# Side-chain changes in a minibinder for phosphoheptose isomerase

The target was phosphoheptose isomerase from Bacteria candidate phyla, possibly a single domain of it.

Target sequence: MALEATGNNLSKEALIAQVQETVDQNDYTIVDTDLGRPWGGFYRLDNGDAERFAAQYFPEVEFETFEGLSPKFLLVAPGEQLSWQLHNRRAELWRVLEGPVGVKLSNTDEQPSEVRTLQPGESIQFDTEVRHRLIGLTGIWGLVAEIWQHTDPANPSDEDDIIRLEDNYGR

Starting minibinder: QTAIEKFIDLLNEEEQAILIAILRYLRDNGYKLKLPYPDEVQEFYHALQFRYYSEYGKPDDYR

Computed backbone of the complex, before any changes:
């Protein structure tokens, strides 16, 4: 009797282990984490790690300064979606580490019907007020390296800097 | 009203919270467990999460 492999998609446990190994190998510091969000979870790293994190995940991007950058990892569960949302005080950069994942972007409140697929290794970036949604694809856990690029270092963005236009979880 | 929504109407807050924890575990591990009815489990999870946060949500979860 042969047991079939379940496929080539990483489990939540495997992705958590991969993040921890990456954090240890790069001497990153996790300053906050919540792996029980209804859509998945996040790791917030120390802002002092931003230069090394940017060099690792966004080497093609020329940052004028590493001040005002906040590095994170995001997990998104299969078939789940973060809110259709915008922020007033930050831009964001994403690099897909494991996936694929889905994304929607718009300059207006109108949510596109089409989902753009991002493969591992692909990246996007978008400014303040760009509406966006990160989407976990069916059967596939996603892992994303994210940088918050605060637009005003004297008044940095935070978890309260969010306008949710649509949310699957009643938030 | 769907059958899932009718069922949720029968549950109190604690029962909803317990079932959310169970359904989240099944969602997180369903690929390994080869669940029967995986789409229906996720639909149930979404409906229950939506109902729970709409009725009992905590501000801190949204900040």
């Amino acid at each position: 009797m042969a047991l079939e492999a379940t496929g080539n998609n990483l489990s939540k446990e495997a992705l958590i282990a991969q993040v921890q190994e990456t954090v240890d190998q790069n001497d990153y510091t996790i300053v906050d984490t919540d792996l029980g969000r209804p859509w998945g979870g996040f790791y917030r790293l120390d802002n002092g790690d931003a230069e090394r994190f940017a060099a690792q995940y966004f080497p093609e991007v020329e940052f004028e300064t590493f001040e005002g950058l906040s590095p994170k990892f995001l997990l998104v569960a299969p078939g789940e979606q973060l809110s259709w949302q915008l922020h007033n005080r930050r831009a964001e950069l994403w690099r897909v580490l494991e996936g694929p994942v889905g994304v929607k972007l718009s300059n207006t409140d109108e949510q596109p019907s089409e989902v753009r697929t991002l493969q591992p290794g692909e990246s996007i970036q978008f400014d303040t007020e760009v509406r966006h949604r990160l989407i976990g694809l069916t059967g596939i856990w996603g892992l994303v390296a994210e940088i918050w690029q605060h637009t005003d270092p004297a008044n940095p963005s935070d978890e309260d800097d969010i306008i949710r236009l649509e949310d699957n979880y009643g938030r | 009203q769907t059958a899932i929504e009718k069922f949720i109407d029968l549950l109190n807050e604690e029962e909803q919270a317990i079932l959310i924890a169970i359904l989240r575990y099944l969602r997180d591990n369903g690929y390994k467990l080869k669940l029967p009815y995986p789409d229906e489990v996720q639909e149930f999870y979404h409906a229950l999460q939506f109902r729970y946060y709409s009725e009992y949500g905590k501000p801190d979860d949204y900040r």

All structures and effects described here are computed predictions, with no experimental testing behind them.

## Helices 2 and 3 and the adjoining loops

The first candidate, D28S/Q49E/S54G, was predicted to be deleterious. Binder Asp28, on helix 2, had formed a salt bridge with target Lys12 and packed against target Trp141, while binder Gln49 and Ser54 only grazed the target from helix 3. The variant could not be placed reliably. Serine cannot supply the charge, and glycine may have loosened the helix.

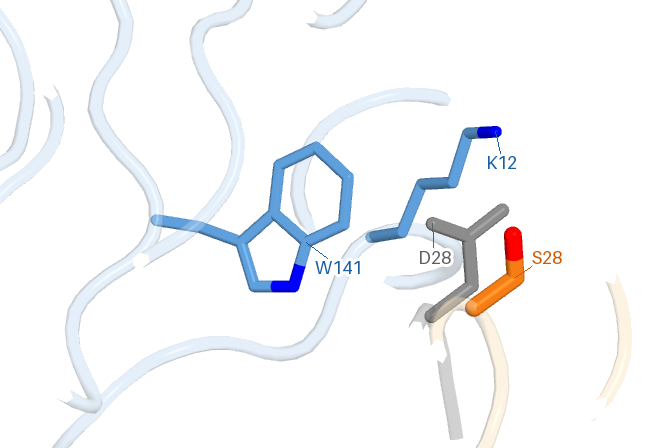
D28S near target Lys12 and Trp141, with the old side chain gray, the new one orange and target residues blue. These views use one predicted model apiece and draw its polar contacts as dashes; the text counts only contacts that most of the models share.

Y45R/F50K/S54Q/R63Y also lowered predicted affinity, leaving no dependable pose. Binder Tyr45 had hydrogen-bonded to the backbone of target Pro38, and binder Phe50 had rested on target Tyr169 and Gly170; the other two positions made little contact. Flexible cations were probably poor substitutes for those rings.

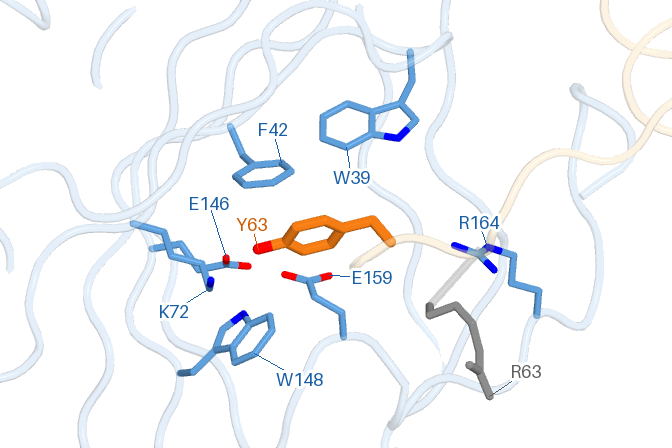
R63Y among target Trp39, Phe42, Lys72, Glu146 and Trp148.

For R27K/Y53Q the predicted effect was negative. Binder Arg27 had both paired with target Glu80 and hydrogen-bonded to the target's Pro38 backbone, a double role that lysine fills less easily. Binder Tyr53 had covered target Pro38 and Tyr169 through Arg171. Either change could explain the uncertain pose.

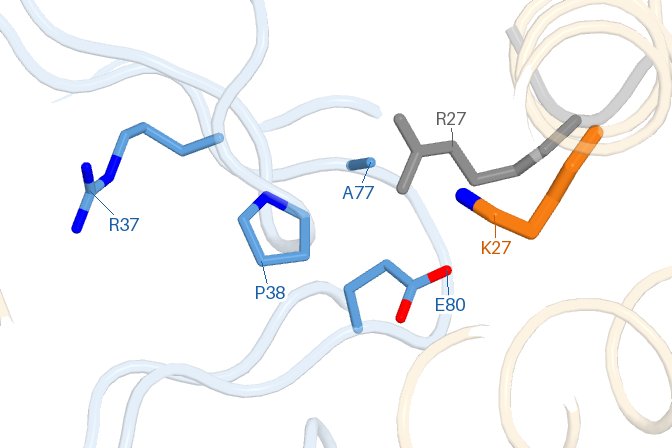
R27K beside target Pro38, Ala77 and Glu80.

Y31K/F50R/D61G was expected to reduce affinity, and the starting sequence remained the working design. Binder Tyr31 had no stable target contact, and binder Asp61 had bonded to target Arg37 through its backbone. No clear pose emerged, and suspicion again fell on trading the binder's Phe50 ring for a cation.

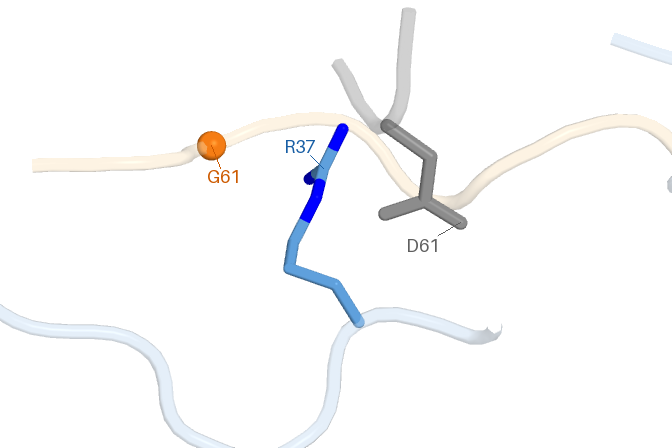
D61G next to target Arg37.

## The C-terminal tail and the helical face

G30N/F50Y/K58F/R63Y was predicted to be beneficial and became the working design. Binder Arg63 had only brushed target Glu159, whereas tyrosine settled among the target's Trp39, Phe42, Lys72, Leu74, Leu82 and Trp148 and hydrogen-bonded to its Glu146. A ring with a polar tip suits such a largely hydrophobic pocket containing a carboxylate.

Binder Phe58 gained packing on target Arg37 and Arg171, binder Tyr50 extended its contact to target Asn168, and binder Asn30 made no lasting contact. The credit could not be divided, and R63Y had not been enough alongside Y45R/F50K/S54Q.

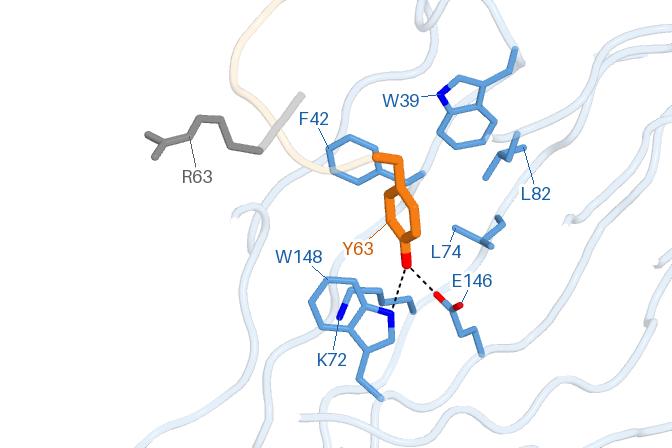
R63Y surrounded by target Trp39, Phe42, Leu74, Glu146 and Trp148.

Predicted affinity was much lower for D28E/Y45A, which had no reliable placement. Glutamate kept the charge that binder Asp28 offered target Lys12, but its extra length may have fitted poorly beside target Trp141. Alanine also removed the binder ring at position 45 that had leaned on target Glu80.

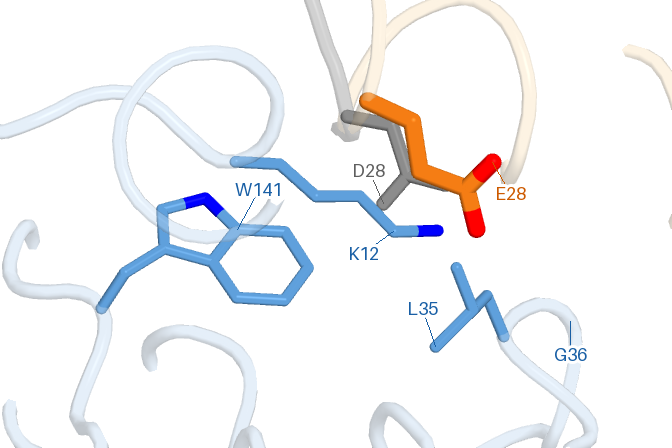
D28E near target Lys12, Gly36 and Trp141.

S54L/P59D was predicted to be damaging. Binder Ser54 had only skimmed target Gly170, and binder Pro59 had no persistent contact, so contacts did not explain the unresolved pose. Losing proline may have made the tail too flexible.

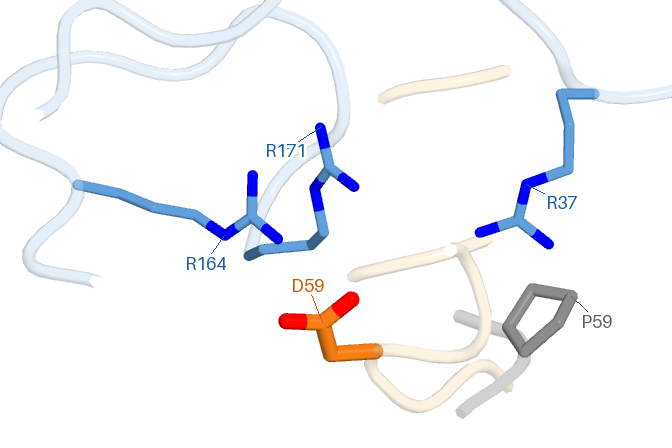
P59D with target Arg37, Arg164 and Arg171.

The predicted effect of L33F/Y53K/P59K was strongly negative, again without a trustworthy pose. Of the three binder residues, only Tyr53 had steadily engaged the target, at Pro38 and Tyr169. Lysine lacks a flat face for stacking against those rings, though the two loop mutations may also have contributed.

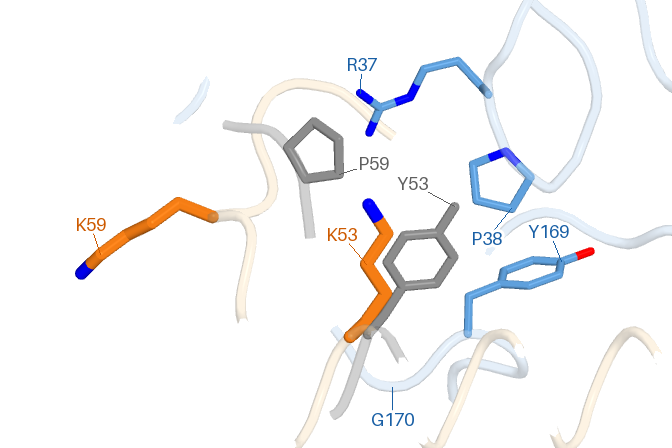
Y53K and P59K near target Arg37, Pro38 and Tyr169.

R24K/H46K/Y53F/D61Q was expected to reduce affinity sharply. Binder Arg24 had hydrogen-bonded to the backbone of target Gly36, and binder His46 to target Glu80. Phenylalanine kept the ring at binder position 53, and binder Asp61 had made only glancing contact. With the pose undetermined, disturbed hydrogen bonding was a plausible but unproven cause.

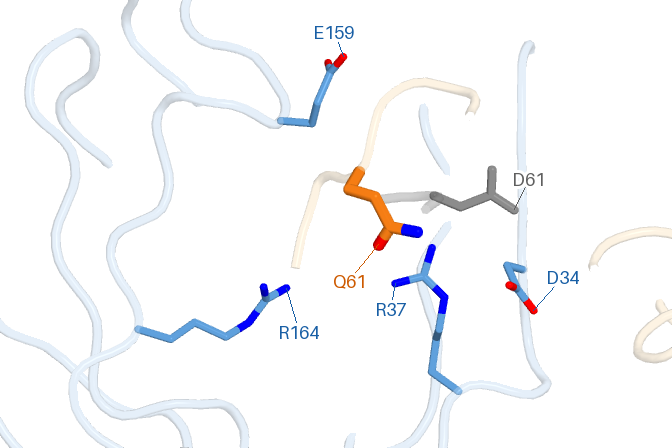
D61Q near target Asp34, Arg37, Glu159 and Arg164.

## The tail along the target's Arg37 loop

D60K/D61G was predicted to be highly advantageous and was carried forward as the working design. Binder Asp60 had lacked a stable contact, but Lys60 bonded through its backbone to target Arg37, as did neighbouring binder Pro59, which also packed on target Pro38. Binder Gly61 stayed peripheral, and binder Phe58 left target Arg37.

Because the new bonds to Arg37 used the binder's main chain, the gain probably reflected a better path for the tail. Glycine's flexibility and less negative charge near target Glu159 may both have helped, although D61G had not rescued Y31K/F50R.

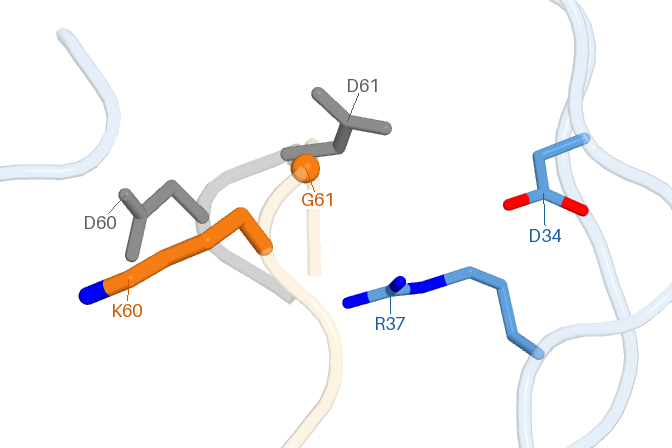
D60K and D61G beside target Asp34 and Arg37.

Restoring two starting residues with F58K/Y63R gave a much lower predicted affinity. Binder Phe58 had packed on target Pro38, Tyr169 and Arg171, while binder Tyr63 had filled the pocket and hydrogen-bonded to target Glu146 and Trp148. Neither replacement held a steady contact, and binder Pro59 lost its grip too. The two rings together appeared to anchor the tail.

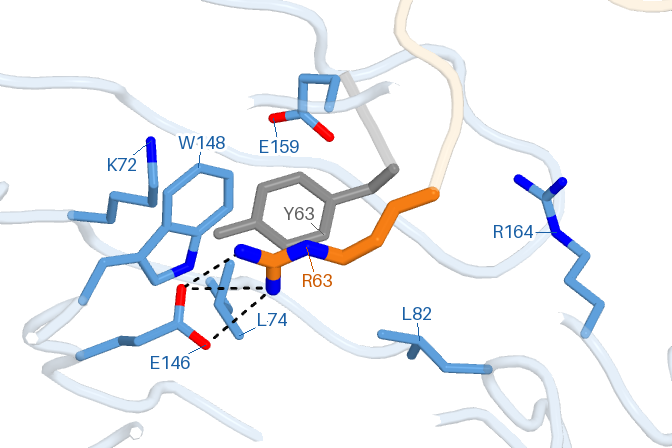
Y63R among target Lys72, Leu74, Glu146 and Trp148.

L19E/Y45L was predicted to be severely deleterious, and its pose was uncertain. Binder Leu19, on helix 2, had no steady target contact, and binder Tyr45 by now only grazed target Glu80. Interface contacts offered little explanation; a charge at position 19 may have disrupted the binder's own packing.

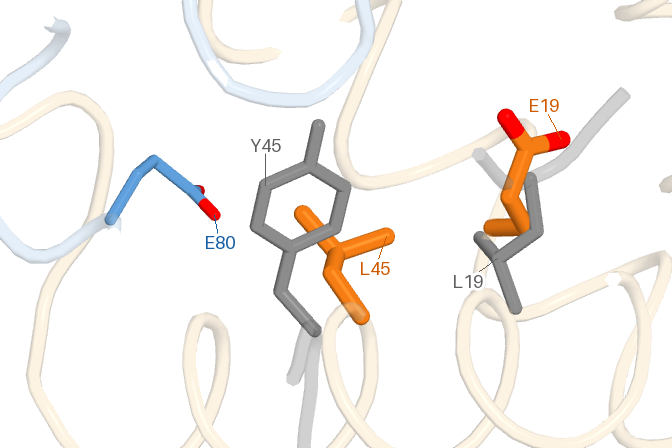
Y45L and L19E, shown with target Glu80.

Returning the whole tail to its starting sequence, F58K/K60D/G61D/Y63R, had a large negative predicted effect. Binder Asp60 and Asp61 formed salt bridges with target Arg37 and Arg164, respectively, but binder Lys58 lost the ring's packing and binder Arg63 made only fleeting contacts. The added ion pairs evidently did not make up for the lost aromatic packing.

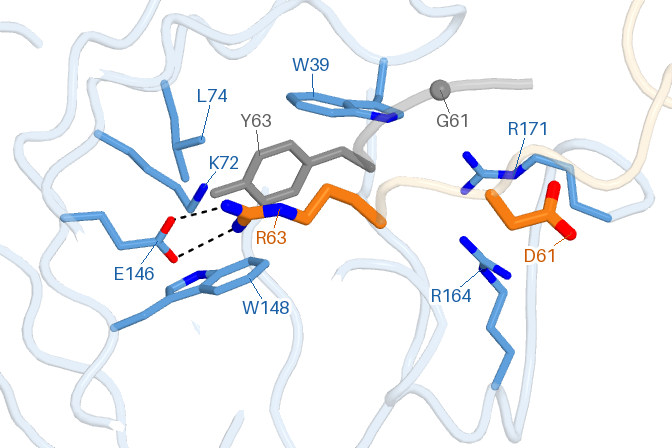
Y63R and G61D with target Trp39, Glu146, Trp148 and Arg164.

R24A/G61E/Y63L was expected to reduce affinity greatly and yielded no credible pose. Alanine could not reproduce the reach of binder Arg24 to target Gly36 and Pro38, and glutamate returned an acid to binder position 61. Leucine kept position 63 hydrophobic but lacked the ring and hydroxyl that had suited the pocket. Any of these could have mattered.

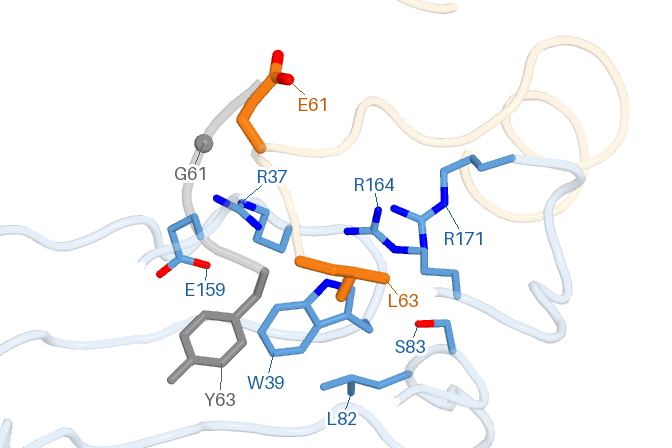
Y63L and G61E near target Arg37, Trp39, Leu82 and Glu159.

## Helix 3, the connecting loop and binder Tyr62

Y45L/H46R was predicted to be neutral, so the working design stayed unchanged. Binder Leu45 grazed target Glu80 just as tyrosine had. Binder position 46 exchanged a hydrogen bond to the backbone of target Gly79 for packing on target Asn168. Elsewhere, binder Gln42 picked up target Gly79, while binder Asp28 lost its salt bridge and binder Arg24 its hydrogen bond. This tolerance of Leu45 pointed to L19E as the likelier problem in L19E/Y45L.

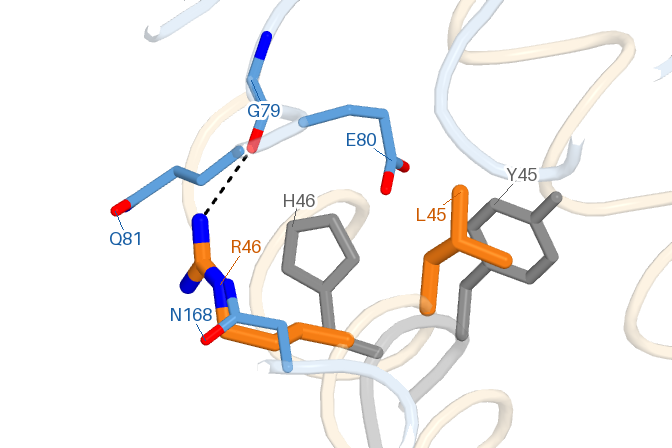
H46R and Y45L near target Gly79, Glu80 and Asn168.

Predicted affinity fell steeply with D28N/Y62W. Asparagine removed the binder's charge opposite target Lys12. Binder Tyr62 had packed against the target's Phe42, Arg44, Trp148 and Glu159 and hydrogen-bonded to that Arg44, in a site where tryptophan may have been too bulky. No convincing pose was available to separate these explanations.

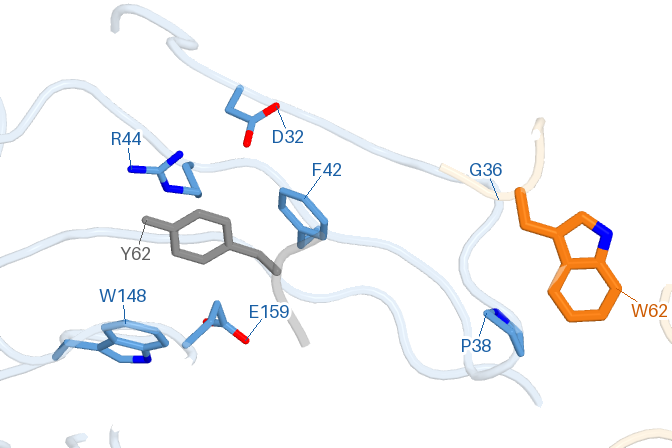
Y62W among target Phe42, Arg44, Trp148 and Glu159.

Y53S/Y62A was predicted to be very damaging and likewise could not be positioned with confidence. It stripped one binder ring from target Pro38 and Tyr169 and another from target Phe42 and Trp148. Such small side chains would presumably leave both surfaces uncovered.

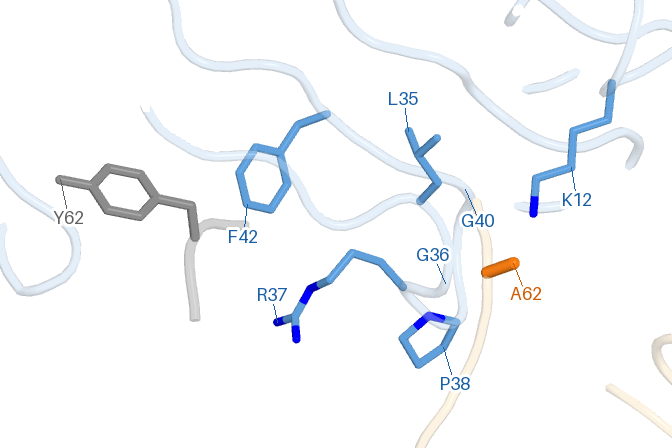
Y62A near target Arg37, Pro38 and Phe42.

K32I/P38A/H46R was expected to enhance affinity and became the working design. Binder positions 32, in the loop after helix 2, and 38, in helix 3, had no stable target contact before or after. Binder Arg46 gave up histidine's bond to target Gly79 and only brushed target Asn168. However, binder Leu33 now packed on target Thr138, and binder Asp28 gained a backbone hydrogen bond with target Trp141. The benefit was probably indirect, perhaps a reseating of the loop.

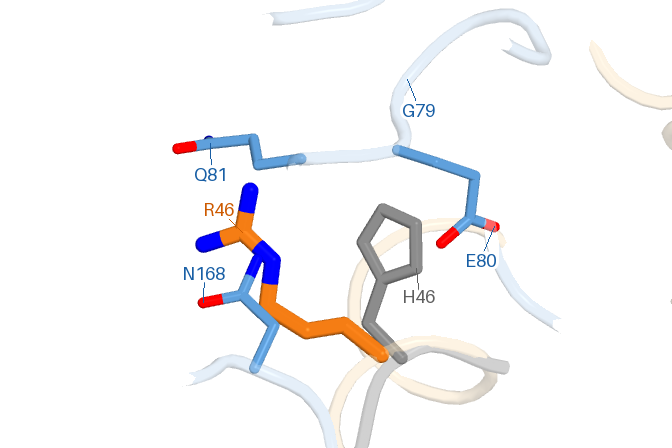
H46R with target Gly79, Glu80 and Asn168.

## The interface as a whole

That candidate was the best overall, with a confidently modelled interface and a much higher predicted affinity than the start. It carried G30N/K32I/P38A/H46R/F50Y/K58F/D60K/D61G/R63Y.

Final sequence: QTAIEKFIDLLNEEEQAILIAILRYLRDNNYILKLPYADEVQEFYRALQYRYYSEYGFPKGYY

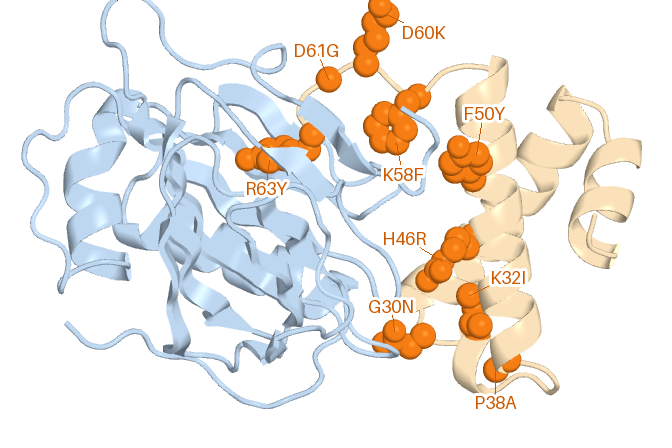
The final complex, with the target pale blue, the binder pale orange and side chains that differ from the start as orange spheres.

The predictions favored a binder with an aromatic tail: Tyr63 in the target pocket by Trp39, Trp148 and Glu146, Tyr62 against target Phe42 and Arg44, and Phe58 on target Pro38, Tyr169 and Arg171. Between them, binder Pro59, Lys60 and Gly61 appeared to let the backbone follow target Arg37.

On helix 3, the favored designs kept rings at binder positions 50 and 53, against the target's Tyr169 loop, while positions 45 and 46 accepted some change. On helix 2, they kept binder Arg24 and Arg27 for the target's Gly36 and Pro38 backbone and its Glu80, and binder Asp28 for target Lys12 and Trp141.

The predictions argued against replacing the binder's rings at 50, 53, 58, 62 and 63 with small or charged side chains, restoring the acidic pair at 60 and 61, or putting a charge at Leu19. Since every candidate combined mutations, these preferences were firmer for groups of residues than for any single position.